Reading a nanobody's interface with plasmid stabilization protein, one edit at a time

The starting design is a nanobody, a single antibody domain, set against the plasmid stabilization protein from the Parcubacteria group. It reaches the target with two of its three binding loops, CDR2 and CDR3, while CDR1 stays out of steady contact. The structures here, and the verdicts on binding, all come from computation; nothing has been measured at the bench. Both chains are numbered straight through from the first residue shown, so the nanobody positions do not follow an antibody numbering scheme.

Target sequence: MKIIFHRDFHKRYEKMRPSEQKRTDERIRIFQQNRSHPILNNHTLSYPYEGCRSINITGDLRAVFREIAPDVIRFIIAGTHAELYE

Starting nanobody: QVQLVESGGGVVQTGDSLMLSCTVSGHTFSKKAAGWFRQTPRKQREFVAAIGGSSGVAIYGNSVKGRFTVSRDNAKNMVYLRMNSLKPEDTAVYFCAVKKRPILGSFEEEQYDYWGQGTQVTVSS

Predicted structure:
């Protein structure tokens, strides 16, 4: 599995609290081993993120991604529910 | 200008332990994600281990999991690889690598922006 990060994902990650950065790295590690792991709550998204999926990081903080080619994942943006939809 | 210098390589026996160090210099690389790769003459460079920039989260290649530990000291700009229970198959040139970004990400060598010159580790049977 190949993972790519969009510039917007990097920008949001760099603004996270240290505990949130740690949880993000842990969840992406779990994702690489098993993208269906229950702790991730990996699910499809609807408008405005059609074609994307989400995994849970901590609290209401989410990582949004899409599969851009077979076994190639692009993490697009991270954010709380408010940041992603409002 | 970023420079990576590995040290601690050498010749050891099967079952021995060894610790590699990587000094990262340059004003732009504190708290960046770092990793270790290894190269044998006949094979492509193999992922060994990586550690997140500020997170301290580690990932390991399957062939070294449980035997190797990656760690870092951000105050000293050092990255370490402790290698326990060494086998002849671990014989390689070991490279330190650093990303421009703090996120751990994946183990793809293409994601690492800066590379050291390598240090030889030889494990005798």
């Amino acid at each position: 599995m190949k993972i790519i990060f969009h510039r917007d994902f990097h920008k949001r990650y760099e603004k996270m609290r240290p505990s949130e950065q740690k949880r993000t790295d842990e969840r992406i590690r779990i994702f690489q081993q098993n993208r269906s792991h229950p702790i991730l709550n990996n699910h499809t998204l609807s408008y405005p993120y059609e074609g994307c999926r989400s995994i849970n990081i901590t609290g209401d903080l989410r990582a949004v991604f899409r599969e851009i080619a077979p076994d190639v994942i692009r993490f697009i943006i991270a954010g709380t529910h408010a940041e992603l939809y409002e | 200008q970023v420079q990576l210098v590995e040290s601690g390589g050498g010749v050891v026996q099967t079952g021995d332990s060894l610790m590699l160090s990587c000094t990262v210099s340059g004003h732009t690389f504190s708290k960046k994600a770092a990793g270790w790769f290894r190269q044998t003459p006949r094979k492509q460079r193999e992922f060994v281990a990586a550690i997140g920039g500020s997170s301290g989260v580690a990932i390991y290649g399957n062939s070294v999991k449980g035997r190797f530990t990656v760690s870092r000291d951000n105050a000293k700009n050092m990255v370490y690889l402790r290698m326990n229970s060494l086998k002849p198959e671990d014989t390689a040139v070991y490279f330190c690598a650093v990303k421009k970004r703090p996120i751990l990400g994946s183990f793809e060598e293409e994601q690492y922006d800066y590379w050291g010159q390598g240090t030889q580790v030889t494990v005798s049977s």

The target offers a surface made of helices beside a strand near its start. The nanobody's CDR2 lies over the helix carrying Lys22, Asp25, Glu26 and Arg29. There Ser54 hydrogen-bonds to Gln21, Ser55 hydrogen-bonds to Asp25, Val57 rests against all four of those helix residues, the backbone of Ala58 hydrogen-bonds to Arg29, and Ile59 also touches Arg29. CDR3 covers the rest. Its Arg101 forms a salt bridge with target Glu14 and lies against His10, Pro102 touches Tyr13 and Glu14, and Ile103 sits among Phe5, Phe9 and Tyr13. Further along, Leu104 meets Asp25, Ser106 touches Ile3, Glu108 lies on Lys2, and the side chain of Gln111 hydrogen-bonds to the backbone of Ile3.

The first mutant changes alanine 33 to proline, in CDR1 of the nanobody. It is superior by the score, and proline 33 is carried forward. Neither the old side chain nor the new one has a steady contact with the target, and the only listed difference is that nanobody Val57 no longer touches Lys22. Losing a contact does not account for a gain, so the contacts leave this result unexplained.

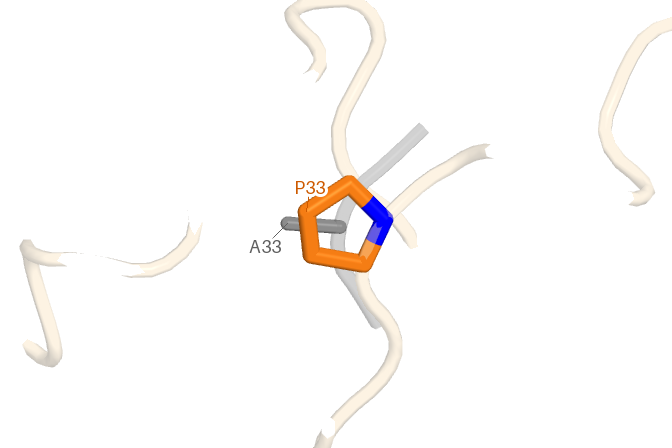
Close-up of alanine 33 to proline, with the old side chain in gray and the new one in orange; target residues would be blue, but none is close enough to be drawn. In every panel, a dashed line is a polar contact in that particular model; the text counts only contacts that most of the models share.

Next comes serine 54 to threonine, in CDR2. This edit is predicted to be advantageous, and threonine 54 joins the running best. In the design it replaces, Ser54 makes only slight contact with target Gln21. Thr54 settles against Pro18 instead. Threonine keeps serine's hydroxyl and adds a methyl group, and that small nonpolar addition probably suits a proline neighbor.

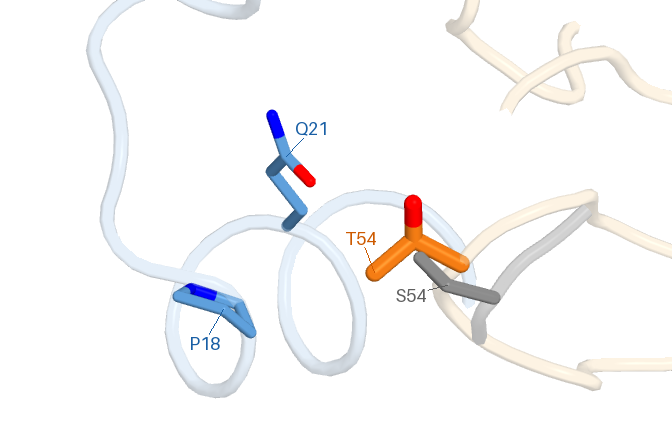
Close-up of serine 54 to threonine, with target residues Pro18 and Gln21.

Isoleucine 103 to valine, in CDR3, removes a single methylene from a side chain surrounded by aromatic target residues. The mutant is far inferior by the score, and isoleucine stays. Val103 still touches Phe5, Phe9 and Tyr13, and even adds His10. Elsewhere, Thr54 swaps its contact with Pro18 for a hydrogen bond to Gln21, Val57 and Pro102 gain contacts with Lys22 and His10, and Arg101 loses its salt bridge with Glu14. The likeliest reading is that the smaller side chain fills this greasy pocket less well, though the lost salt bridge may share the blame.

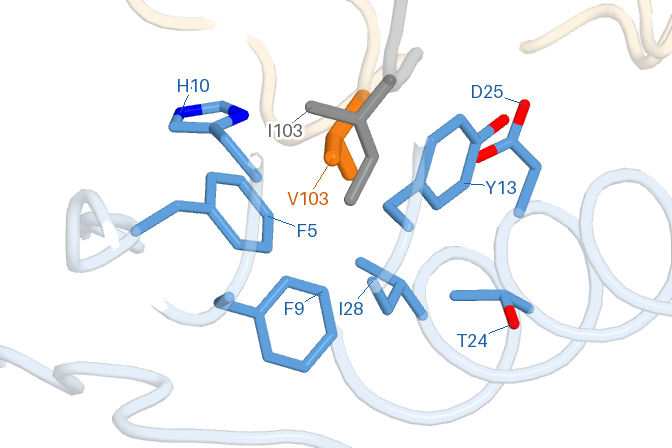
Close-up of isoleucine 103 to valine, with target residues Phe5, Phe9, His10, Tyr13, Thr24, Asp25 and Ile28.

The following mutant takes valine 57 to isoleucine, in CDR2. It is predicted to be tolerated, with no real change, so the running best keeps valine. Val57 lies against target Asp25, Glu26 and Arg29, and Ile57 touches the same three plus Lys22. The two side chains are both branched and nonpolar and differ little in size, which fits so even a result. The extra contact brings no predicted benefit.

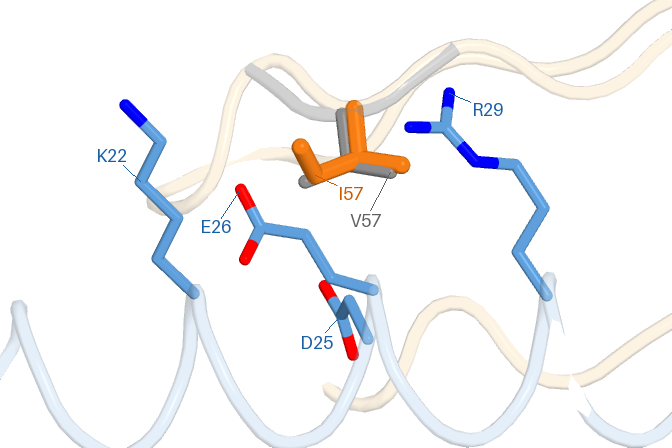
Close-up of valine 57 to isoleucine, with target residues Lys22, Asp25, Glu26 and Arg29.

Arginine 101 to leucine, in CDR3, trades a positively charged side chain for a nonpolar one. It is expected to hurt binding, and arginine is retained. Arg101 touches target His10 and forms a salt bridge with Glu14; Leu101 keeps the first contact but cannot make the second. The loss of positive charge beside an acidic residue is the probable cause.

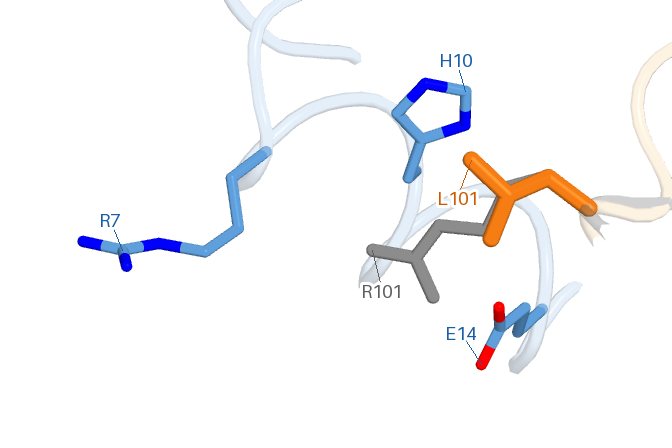
Close-up of arginine 101 to leucine, with target residues Arg7, His10 and Glu14.

At serine 106, also in CDR3, the edit is to phenylalanine. This mutant is predicted to be badly damaging and is set aside. In the running best, the side chain of Ser106 hydrogen-bonds to the backbone of target Ile3 and touches Ile3 and Gln32. For Phe106 the model gives no placement that can be trusted, so there are no new contacts to read. A large aromatic ring may simply be too bulky for a spot that holds a small serine.

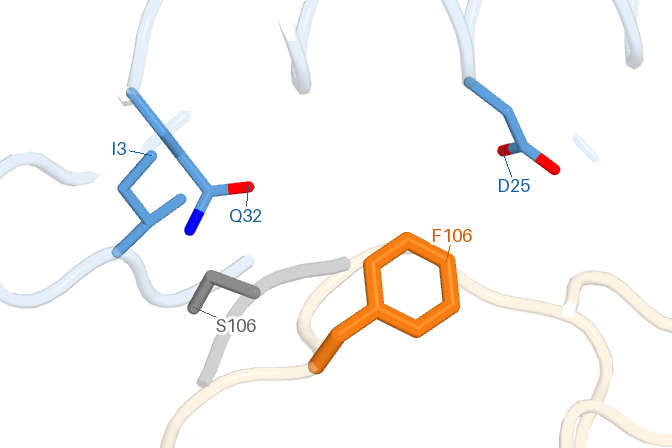
Close-up of serine 106 to phenylalanine, laid onto the earlier design's pose, with target residues Ile3, Asp25 and Gln32.

Glutamine 111 to phenylalanine replaces a polar side chain near the end of CDR3 with an aromatic one. By the score it is level with the running best, and glutamine remains. Gln111 hydrogen-bonds to the backbone of target Ile3. Phe111 gives that up and lies against Lys2 and Ile4 instead, while nanobody Ser106 loses its touch on Ile3. One plausible account is that the new nonpolar contact roughly pays for the lost hydrogen bond.

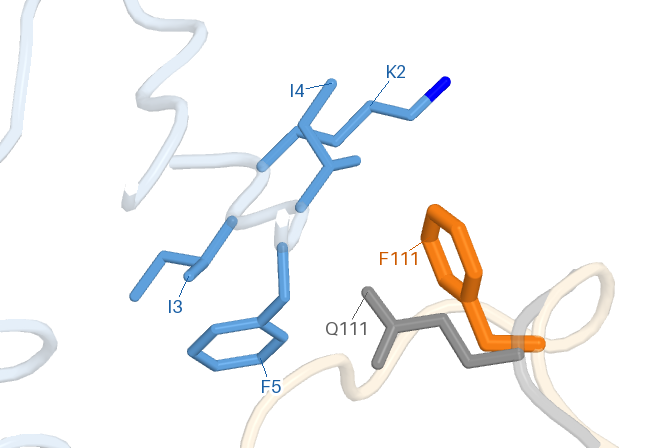
Close-up of glutamine 111 to phenylalanine, with target residues Lys2, Ile3, Ile4 and Phe5.

The next mutant turns glycine 105 to methionine, in the middle of CDR3. It is far inferior by the score, and glycine stays. Gly105 has no side chain and only grazes target Phe5, Ile28 and Gln32. Met105 reaches Asp25, but its neighbors suffer: Leu104 loses a backbone hydrogen bond to Asp25, Ser106 its contact with Ile3, and Gln111 its hydrogen bond to the backbone of Ile3. This suggests that a long side chain here pushes the loop out of a good fit.

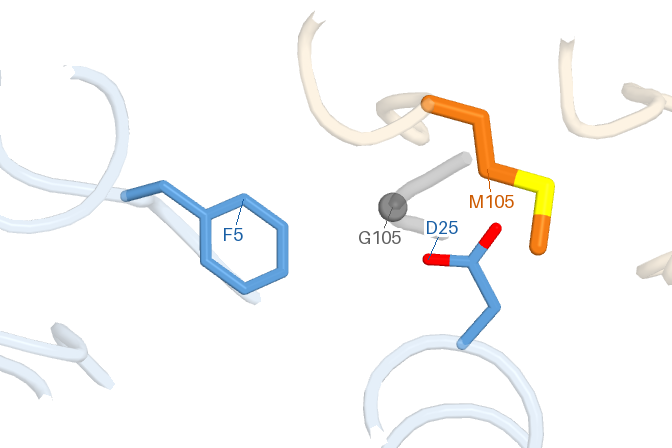
Close-up of glycine 105 to methionine, with target residues Phe5 and Asp25.

Serine 106 is then edited again, this time to glycine. The mutant is predicted to be advantageous, and glycine 106 is carried forward. On paper it gives things up: the serine's hydrogen bond to the backbone of target Ile3 goes, as do its contacts with Ile3, and Gly106 only brushes Gln32. The contacts alone therefore do not explain the gain. Set beside the phenylalanine result, it hints that small size matters more here than the hydrogen bond.

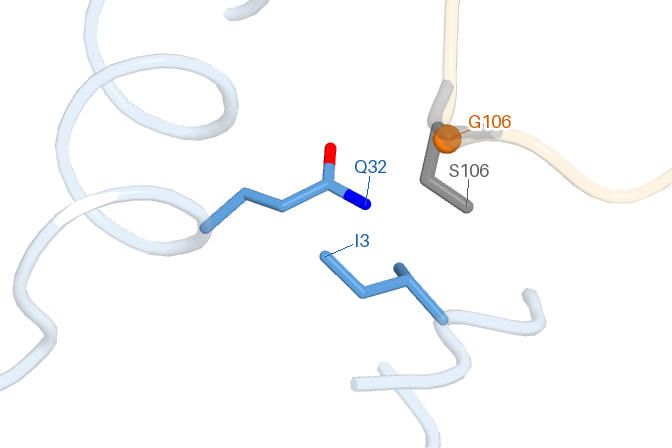
Close-up of serine 106 to glycine, with target residues Ile3 and Gln32.

Valine 57 to phenylalanine brings an aromatic ring to the middle of CDR2. This edit is expected to hurt, so valine holds its place. Phe57 touches the same target residues as Val57: Asp25, Glu26 and Arg29. Around it, nanobody Tyr60 gains a backbone hydrogen bond to Arg29 and Phe107 a contact with it, but Ser55 loses its contact with Asp25 and Ala58 its backbone hydrogen bond to Arg29. The larger ring probably disturbs the neighboring CDR2 contacts, where isoleucine does not.

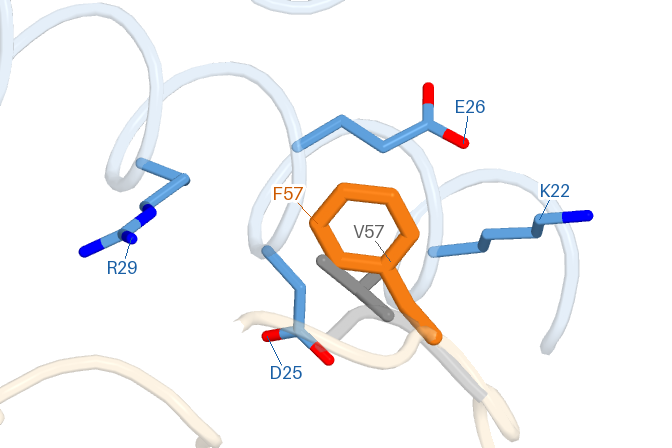
Close-up of valine 57 to phenylalanine, with target residues Lys22, Asp25, Glu26 and Arg29.

Proline 102 to leucine, in CDR3, exchanges a rigid ring for a flexible nonpolar chain. It is superior by the score, and leucine 102 enters the running best. Both side chains lie against target Tyr13 and Glu14, so the local contacts look alike. The listed gain is farther off, where nanobody Glu110 forms a salt bridge with Lys2. That attraction of opposite charges may contribute to the predicted improvement.

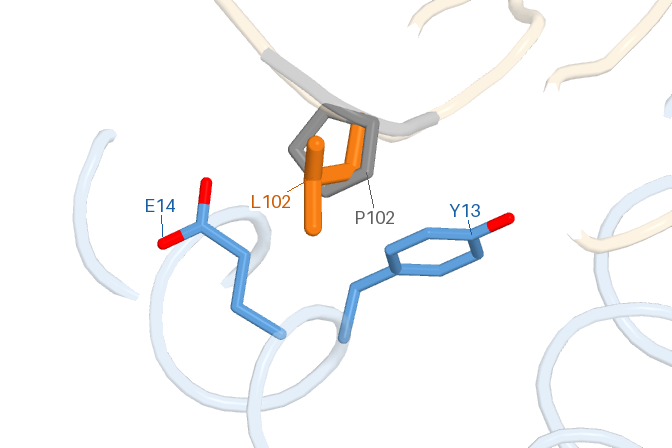
Close-up of proline 102 to leucine, with target residues Tyr13 and Glu14.

The same position is tried once more, leucine 102 to tyrosine. The mutant is inferior by the score, and leucine is kept. Tyr102 still touches target Tyr13 and Glu14, but nanobody Glu108 loses both its contact with Ile3 and its hydrogen bond to the Ile3 backbone. The bulkier aromatic side chain seems to cost the loop its hold on the strand, though how it does so is not visible in the contacts.

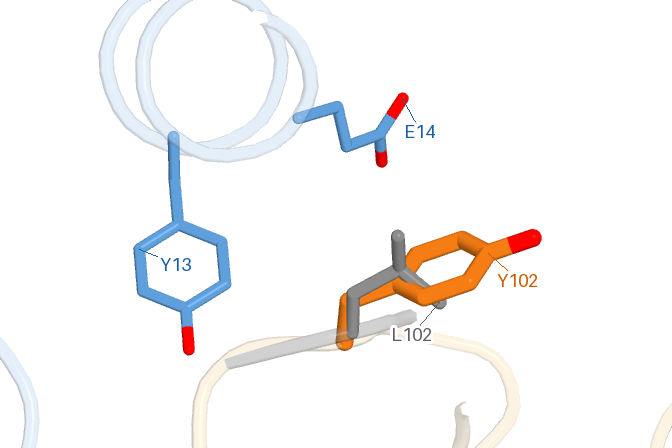
Close-up of leucine 102 to tyrosine, with target residues Tyr13 and Glu14.

Arginine 101 to lysine keeps the positive charge but changes the group that carries it. It is predicted to be tolerated, about equal to the running best, and arginine stays. Lys101 still lies against target His10, although the salt bridge with Glu14 is no longer listed. Since leucine fares worse here, a positive charge near Glu14 may be useful even without a close ion pair.

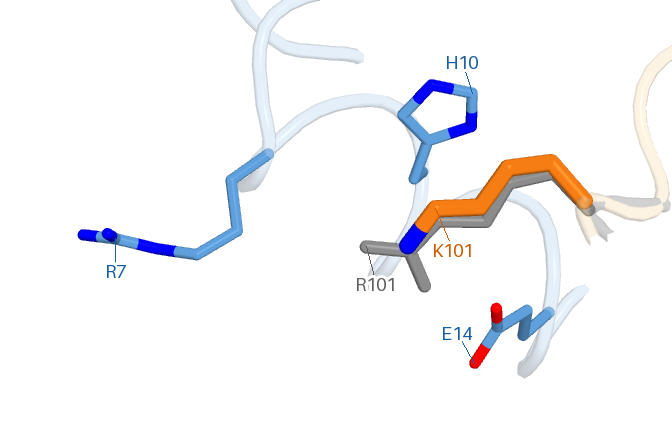
Close-up of arginine 101 to lysine, with target residues Arg7, His10 and Glu14.

Arginine 101 to tyrosine puts a neutral aromatic side chain in the same place. It is predicted to be damaging, and arginine is retained. Tyr101 keeps the contact with target His10 but loses the salt bridge with Glu14. Nanobody Glu108 also lets go of Ile3, both contact and backbone hydrogen bond, and Glu110 loses its salt bridge with Lys2. As with leucine, the missing positive charge is a likely part of the cost.

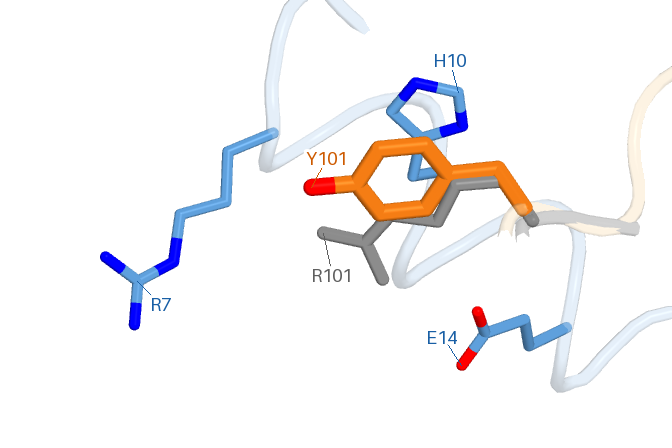
Close-up of arginine 101 to tyrosine, with target residues Arg7, His10 and Glu14.

In CDR2, serine 55 to glutamine lengthens a side chain while keeping it polar and uncharged. The mutant is far inferior by the score, and serine remains. Ser55 touches target Lys22 and Asp25 and hydrogen-bonds to Asp25. Gln55 keeps only the contact with Lys22. Because both residues are polar, the added length is the more likely problem.

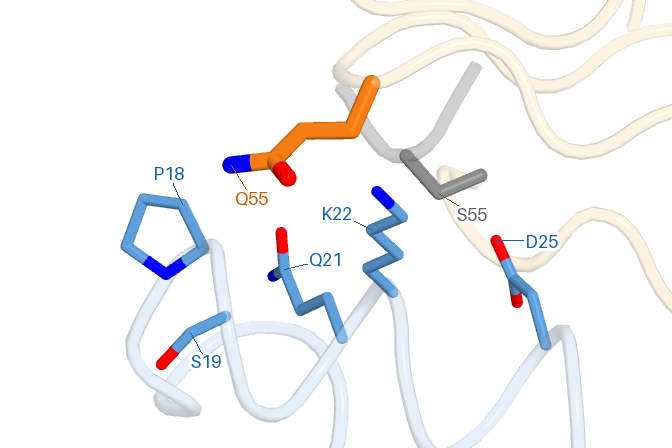
Close-up of serine 55 to glutamine, with target residues Pro18, Ser19, Gln21, Lys22 and Asp25.

Valine 57 to glutamate places a negative charge over the target helix. It is expected to hurt binding severely, and valine is kept. Val57 touches Asp25, Glu26 and Arg29, while the model cannot place Glu57 with any confidence, so its contacts are unknown. Repulsion from the two acidic residues is a reasonable suspicion, even with Arg29 close by.

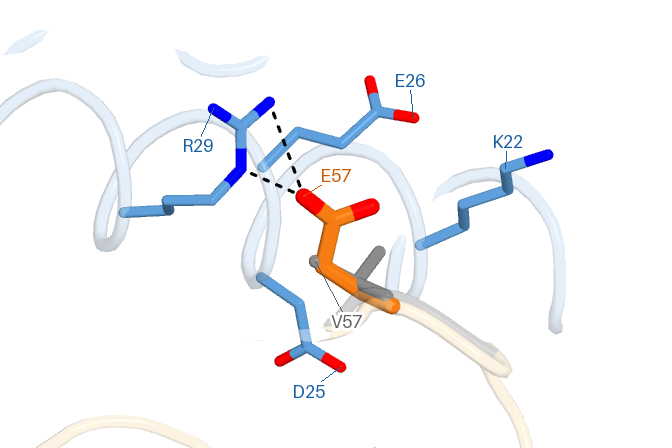
Close-up of valine 57 to glutamate, with target residues Lys22, Asp25, Glu26 and Arg29.

The overall best is therefore the starting nanobody with proline 33, threonine 54, leucine 102 and glycine 106. It is far superior to the start by the score, and its modelled interface is a confident one.

Final nanobody: QVQLVESGGGVVQTGDSLMLSCTVSGHTFSKKPAGWFRQTPRKQREFVAAIGGTSGVAIYGNSVKGRFTVSRDNAKNMVYLRMNSLKPEDTAVYFCAVKKRLILGGFEEEQYDYWGQGTQVTVSS

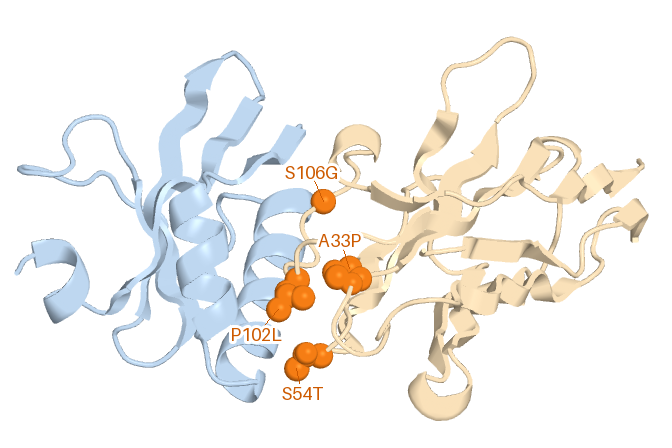
The whole final complex, with the target in pale blue, the nanobody in pale orange, and the side chains that differ from the start as orange spheres.

What the predictions favor for this target is a nanobody that fits closely over its helices and reaches the strand beside them. In CDR2, position 55 wants a small polar side chain that can hydrogen-bond to Asp25; the longer glutamine is predicted to fail there. Position 57 wants a branched nonpolar residue, valine or isoleucine, over Asp25, Glu26 and Arg29, and neither a large ring nor a negative charge. Threonine is favored over serine at 54, where it meets Pro18.

In CDR3, position 101 favors a positive charge near Glu14, with arginine and lysine about equal and neutral replacements worse. Position 102 favors leucine against Tyr13 and Glu14, over both proline and tyrosine. Isoleucine 103 looks like the anchor among Phe5, Phe9 and Tyr13, since even trimming it to valine is costly. Positions 105 and 106 call for very little side chain: glycine is best of those tried at both, and bulk is the thing to avoid. Nearer the strand, Glu108 and Glu110 engage Ile3 and Lys2 in the final model, but neither has been varied, so their importance is only inferred. Position 111 is more forgiving, accepting either a hydrogen bond to the Ile3 backbone or an aromatic contact with Lys2 and Ile4.

Two cautions carry over to other designs. A longer contact list does not guarantee a better prediction, as isoleucine 57 and glycine 106 show from opposite sides. And proline 33 is favored without touching the target, for a reason the contacts do not reveal.